An antibody Fv against the lipoyl-binding domain of a yeast succinyltransferase

Target sequence: STSIEVPPMAESLTEGSLKEYTKNVGDFIKEDELLATIETDKIDIEVNSPVSGTVTKLNFKPEDTVTVGEELAQVE

Starting antibody: VH: QVQLVQSGAEVKKPGSSVKVSCKASGGNINDRSYSWVRQAPGQGLEWMGGISVFRGKTNYAQKFQGRVTITADESSAYMELSSLRSEDTAVYYCATRNKPSLYSYFEYWGQGTLVTVSS VL: DIQMTQSPSTLSASVGDRVTITCRASQNVQTKVAWYQQKPGKAPNLLIYKASILHTGVPSRFSGSGSGTEFTLTISSLQPDDLATYYCQQYKSGVTFGQGTKVEVK

In silico complex, binder last:
Amino acid sequence: STSIEVPPMAESLTEGSLKEYTKNVGDFIKEDELLATIETDKIDIEVNSPVSGTVTKLNFKPEDTVTVGEELAQVE
Amino acid sequence: QVQLVQSGAEVKKPGSSVKVSCKASGGNINDRSYSWVRQAPGQGLEWMGGISVFRGKTNYAQKFQGRVTITADESSAYMELSSLRSEDTAVYYCATRNKPSLYSYFEYWGQGTLVTVSS
Amino acid sequence: DIQMTQSPSTLSASVGDRVTITCRASQNVQTKVAWYQQKPGKAPNLLIYKASILHTGVPSRFSGSGSGTEFTLTISSLQPDDLATYYCQQYKSGVTFGQGTKVEVK
């Protein structure tokens, strides 16, 4: 399985809020397809899946605080 | 540095409403967010909800959903609590980290506003 | 909602003692925990954020640790100025505080 993490953001930004996931657990996602959007102080950050597969884990809910390096999702 | 200054103490009758204001100065206005936290006499801290001004987002703790309204303008936030009961007697604080996130820790606190609900 | 259960409710200790206060989250909050000190008649003051990071100006005798569901605040050598009530707080999903721990000096 592949762990999809909160990506590095702007220099001083280490946190954001989960805006939404585009998938539910059990859904298929394609490589480079949008998985999640994270709101930050400045801009929204789009997180794409690096692989194709089935989403097996989503670790946050909308508005939850997320931090760089934390696991957003798993895809198998 | 952010400074939060709140409106003065209030005495209210059961069934009425109260609106407490919180004026912010300093910090980046585009990052402005406010949370409201209350504390009944001798009790702990209780988050009521918050507002992220430029994100246009508001969230309320489930306990207060339907009775609390949080609003803001460029310099101030407001918390209105309706259908007051005696157990709403508390000190009401506004607090912030001055980040747009609704859920955060609070670096800056207002001085508190005592609201007394008595019959 | 994520509940934060704090223990003990009251703690009595002597100046110089090592004091440990614990906080348990009902769900995994990663490291999104803060600790506050509150003296009577005053607003809370932030001590620790992100479970273990000392807020600017907080004496080094304060430290925090933990991740997931178990968290501790430690005062390595209790001072008279540390008489206060201490609260933990999670900020992963919603905001909730522990019930507080009142620290008294013998």

The target was the lipoyl-binding domain of the dihydrolipoyllysine-residue succinyltransferase from the mitochondrial 2-oxoglutarate dehydrogenase complex of Saccharomyces cerevisiae. The largely acidic site comprised strand residues E15 to S17, E39 and E63 to T67, and loop residues T40, D41, N59 to K61, E70 and E71. Antibody residues are marked VH or VL, unmarked residues are the target's, and each chain is numbered sequentially.

All structures were computed, and effects on binding were judged from those models rather than measured. Each step was compared with the parent sequence, the best design up to that point.

The first step was VL K32I, in CDR-L1. The lysine lay against T65 and V66, hydrogen-bonded to T67 and the T65 backbone, and formed a salt bridge with E70. All told, the variant was predicted to bind more weakly, and it was set aside. No reliable binding arrangement emerged, possibly because isoleucine could replace none of those polar links.

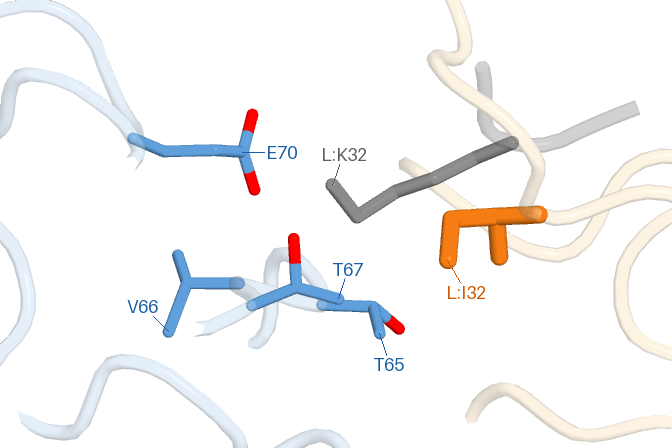
VL K32I is shown with T65, V66, T67 and E70, the old side chain in gray, the new in orange and target residues in blue. Dashes in these pictures mark polar contacts in a single prediction; a bond that most other predictions lack is treated as absent in the text.

Next came VH Y103H, in CDR-H3. The tyrosine rested on E63 and D64, and its backbone hydrogen-bonded to T65. On this prediction, the mutation would make little difference to binding, so tyrosine stayed. Histidine kept the T65 bond and E63 packing, and traded the D64 contact for a hydrogen bond to the E63 backbone, apparently an even exchange.

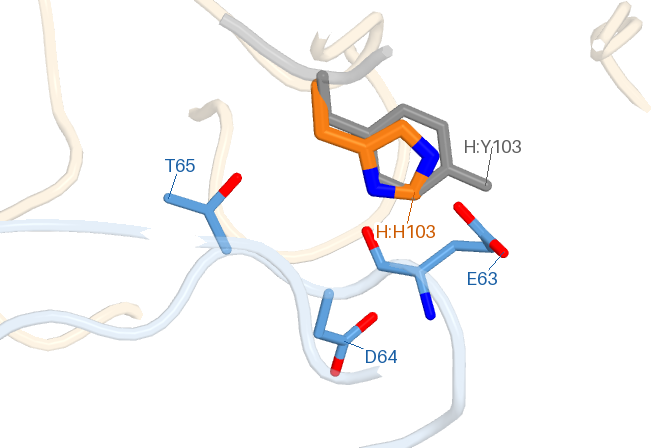
VH Y103H is shown with E63, D64 and T65.

VH R55L replaced a CDR-H2 arginine that lay against E39, hydrogen-bonded to the T40 backbone and paired with D44. With leucine in place, the modelled binding was worse, and the mutation was dropped. The complex could not be placed with confidence. Removing a positive charge beside these carboxylates was the likely cause.

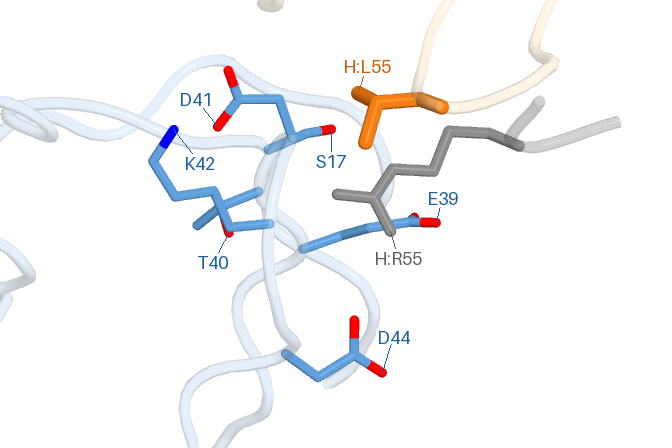
VH R55L is shown with S17, E39, T40, D41, K42 and D44.

VL Y91W enlarged a CDR-L3 residue whose contact was a backbone hydrogen bond to T65. The variant showed essentially unchanged predicted binding and was not kept. Tryptophan leaned on T65 in place of that bond, while gains and losses elsewhere seemed to cancel.

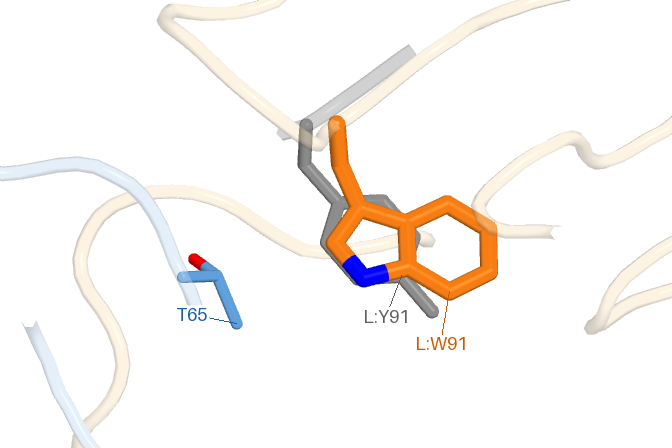
VL Y91W is shown with T65.

VL Q30V shortened a CDR-L1 side chain that touched F60 and E70. Overall, the variant was predicted to bind about as well as the parent sequence, which stood. Valine reached only E70, suggesting that glutamine's contact with F60 had contributed little.

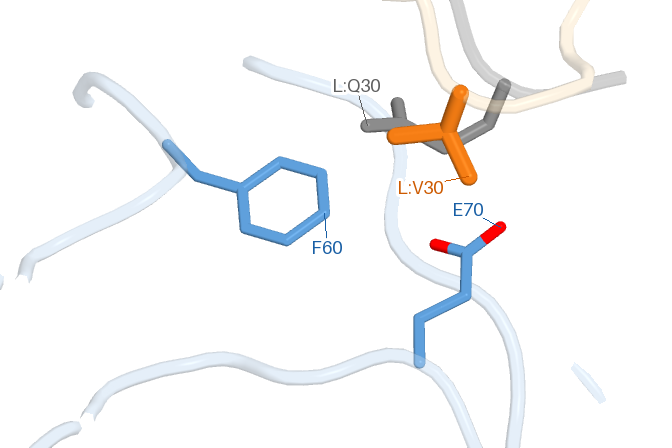
VL Q30V is shown with F60 and E70.

VH R55Q put a neutral, polar residue in place of the arginine that engaged E39, T40 and D44. The prediction was for weaker binding, and arginine remained. Again the model offered no dependable placement. Glutamine can donate hydrogen bonds, so the missing charge looked like the fault it shared with leucine.

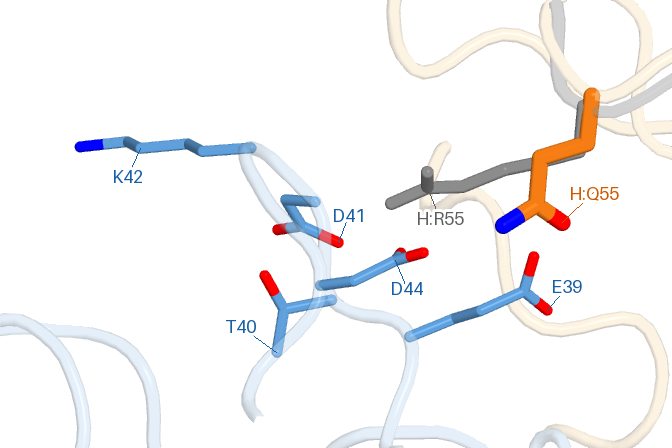
VH R55Q, overlaid on the parent sequence's pose, is shown with E39, T40, D41, K42 and D44.

VH S101L replaced a CDR-H3 serine that hydrogen-bonded to S17. With this mutation, the antibody was expected to bind better, and the variant became the parent sequence. Leucine settled against E15 and G16. Glycine leaves the strand backbone exposed, and covering it with a nonpolar group was probably worth more than the serine's bond. Elsewhere, VH R55 gained a salt bridge to E39, while VH K99 lost one to D41.

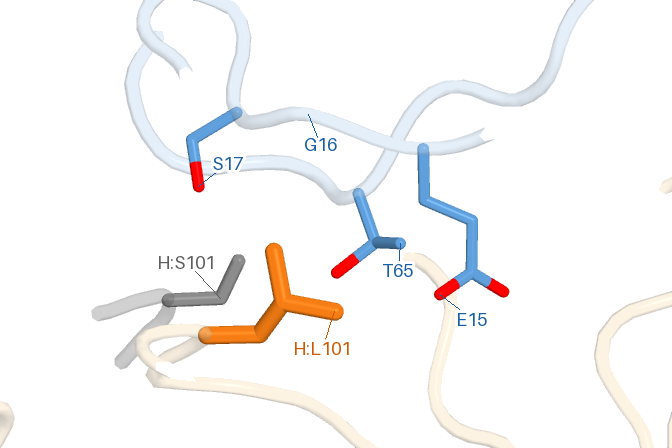
VH S101L is shown with E15, G16, S17 and T65.

VH L102Y changed the neighboring leucine, which by then rested on E63. This variant showed better predicted binding and was carried forward. Tyrosine spanned S17, E39 and E63 and hydrogen-bonded to E39. A broad ring tipped with a hydroxyl plausibly suited a surface offering both packing and a carboxylate partner. New hydrogen bonds to E63 from VH N59 and VH Y103 may also have helped.

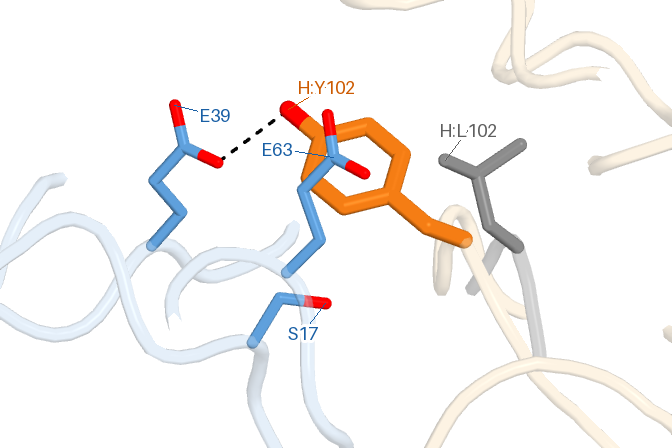
VH L102Y is shown with S17, E39 and E63.

VL K92Q altered a CDR-L3 lysine that touched F60, hydrogen-bonded to the N59 backbone and made a backbone-to-backbone bond with T65. On balance, predicted binding was no different, and lysine was retained. Glutamine lost the N59 bond but preserved the other contacts, neither of which needed a charge.

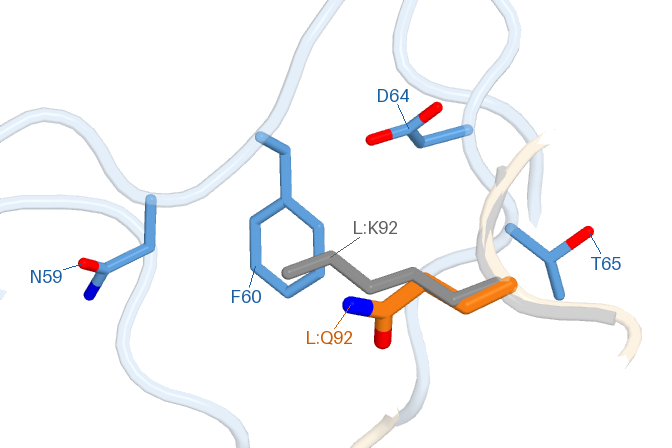
VL K92Q is shown with N59, F60, D64 and T65.

VH L101N exchanged the leucine lying on E15 and G16 for a polar residue of similar size. According to the model, this would weaken binding, so leucine stayed. Asparagine hydrogen-bonded to E15 but gave up the packing, and VH R55 lost its pairing with D44. Taken with the serine, this suggested that nonpolar coverage mattered more here than a hydrogen bond.

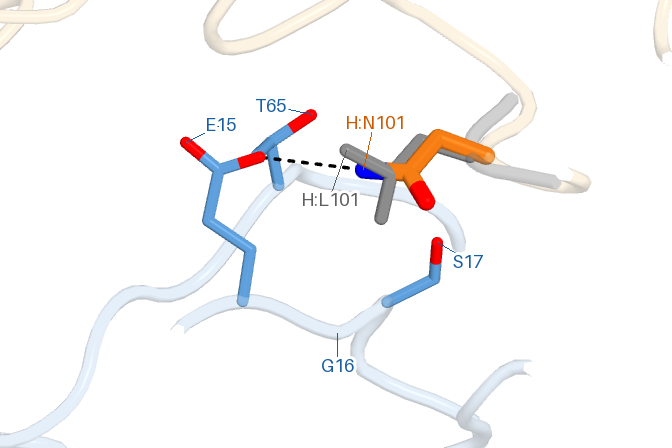
VH L101N is shown with E15, G16, S17 and T65.

VH Y103F removed the hydroxyl from a tyrosine that now hydrogen-bonded to E63, besides resting on E63 and D64 and bonding to T65 through its backbone. With phenylalanine there, computed binding improved, and this became the parent sequence. The ring packing and backbone bond survived, and VH L101 reached T65. The hydroxyl may have cost more to strip of water than its bond repaid, though the contacts alone did not settle this.

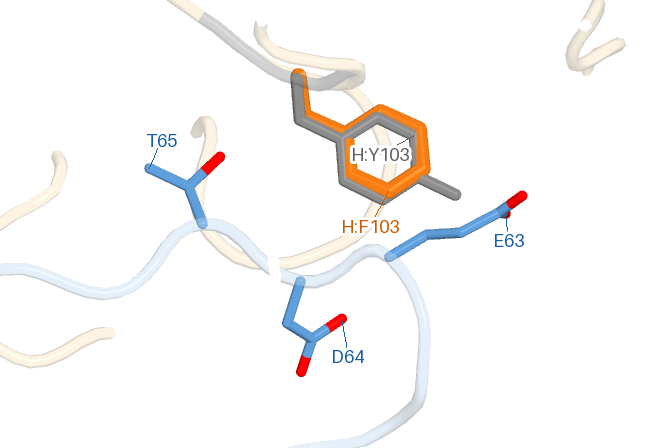
VH Y103F is shown with E63, D64 and T65.

VL K32I was then tried in the current parent sequence, where the lysine still engaged T65, V66, T67 and E70. The variant showed poorer predicted binding and was discarded. This time it could be placed, with isoleucine against F60 and T65. New hydrogen bonds from VL Q30 to the E71 backbone and from VL T31 to E70 apparently could not make up for the lysine's salt bridge and hydrogen bonds.

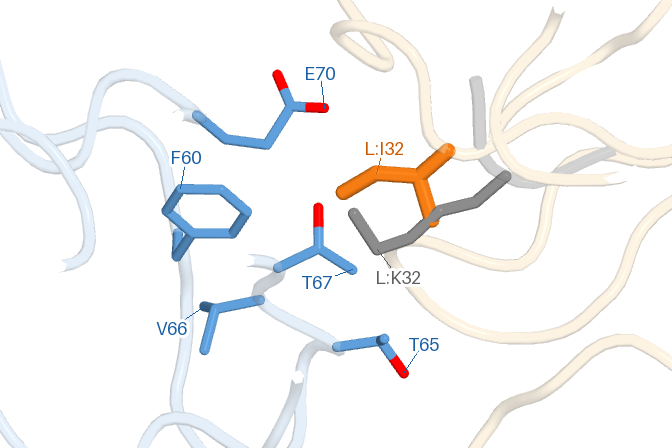
VL K32I is shown with F60, T65, V66, T67 and E70.

VL Q30F introduced a ring in place of the glutamine touching F60 and E70. All told, the variant was predicted to bind more strongly, and it was adopted. Phenylalanine covered N59, F60 and E70, and VL K92 gained a salt bridge with D64. The large ring probably made better use of the target's F60 than glutamine or the short valine could.

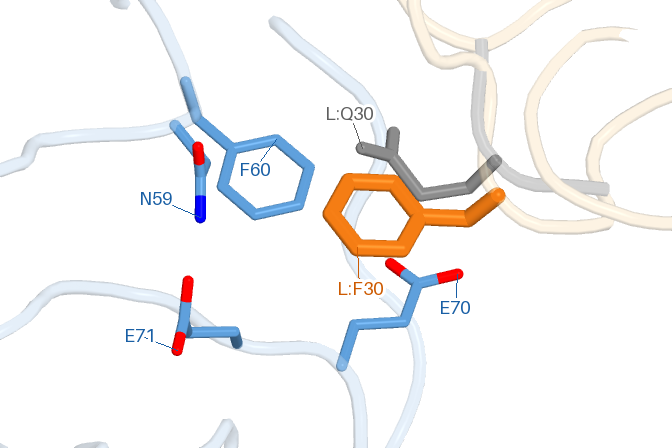
VL Q30F is shown with N59, F60, E70 and E71.

VH R55K replaced the arginine, which at this stage lay against E39, formed a salt bridge with it and hydrogen-bonded to the T40 backbone. On this prediction, binding would be much the same, and the parent sequence was left alone. Lysine kept both E39 interactions but lost the T40 bond. Alongside leucine and glutamine, tried in the starting design, this pointed to positive charge as the requirement.

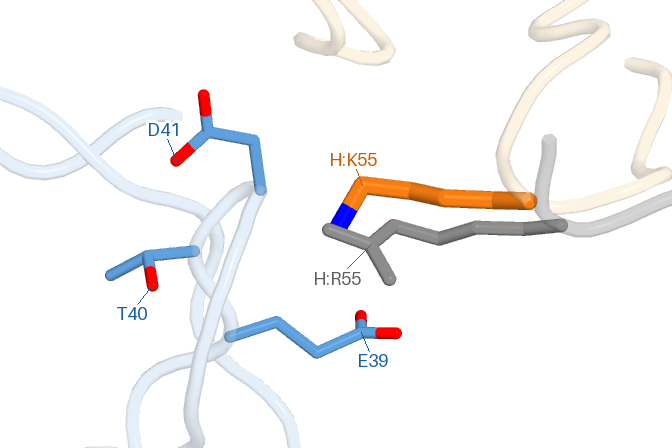
VH R55K is shown with E39, T40 and D41.

VH F103L removed the ring that lay across E63 and D64, at a position whose backbone bonded to T65. With leucine substituted, the antibody was expected to bind worse, and phenylalanine was kept. The T65 bond and E63 contact remained, but D64 packing went, as did contacts of VH L101 with G16 and VH Y102 with S17. Histidine had also lost D64 without a predicted penalty, so a flat ring may have mattered partly by supporting the loop.

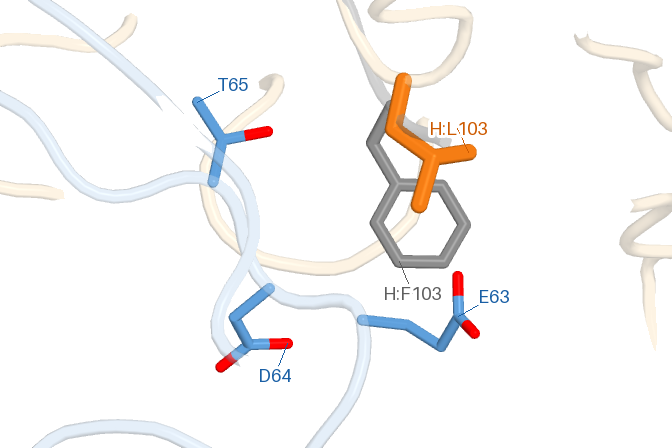
VH F103L is shown with E63, D64 and T65.

VL F30G deleted the side chain covering N59, F60 and E70. The variant showed weaker modelled binding and was not taken forward. Glycine only grazed E70, and the salt bridge from VL K92 to D64 disappeared. Lost packing was the simplest explanation, perhaps compounded by a more flexible loop.

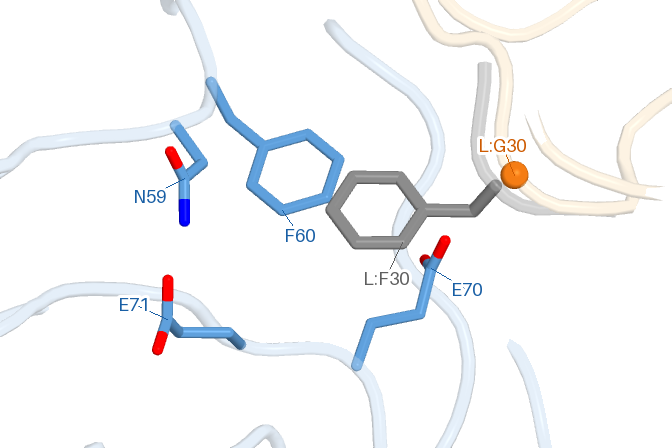
VL F30G is shown with N59, F60, E70 and E71.

The best design overall carried VH S101L, VH L102Y, VH Y103F and VL Q30F. Its interface was modelled with confidence, and its predicted binding was far better than that of the starting antibody.

Final antibody: VH: QVQLVQSGAEVKKPGSSVKVSCKASGGNINDRSYSWVRQAPGQGLEWMGGISVFRGKTNYAQKFQGRVTITADESSAYMELSSLRSEDTAVYYCATRNKPLYFSYFEYWGQGTLVTVSS VL: DIQMTQSPSTLSASVGDRVTITCRASQNVFTKVAWYQQKPGKAPNLLIYKASILHTGVPSRFSGSGSGTEFTLTISSLQPDDLATYYCQQYKSGVTFGQGTKVEVK

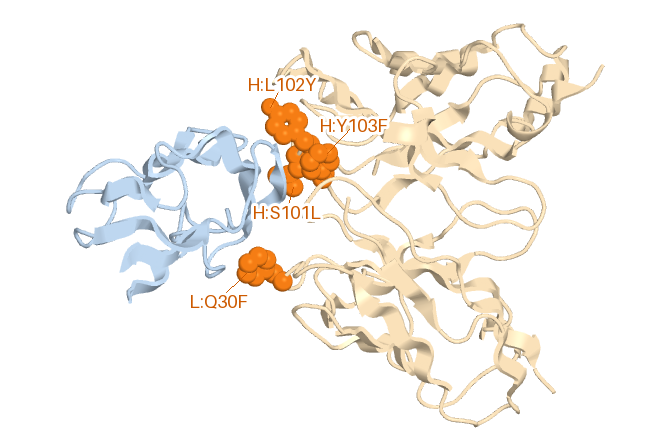
The final complex is shown with the target in pale blue, the antibody in pale orange and the side chains that differ from the start as orange spheres.

For this target, the predictions favored well-placed positive charges combined with broad packing. VH 55 called for arginine or lysine near E39, and VL 32 for a lysine reaching T65, T67 and E70. VH K57 and VH R97 paired with E63 and E15, although neither was varied. Not every charge was needed, since VL 92 tolerated glutamine.

Despite the site's acidity, the predicted gains came from uncharged side chains: leucine at VH 101 over E15 and G16, tyrosine at VH 102 bonding to E39, phenylalanine at VH 103 across E63 and D64, and phenylalanine at VL 30 against F60. Backbone hydrogen bonds from VH 103 and VL 92 to T65 persisted through the substitutions at those positions. The models argued against neutralizing VH 55 or VL 32, placing a small polar residue at VH 101, or giving up the rings at VH 103 and VL 30.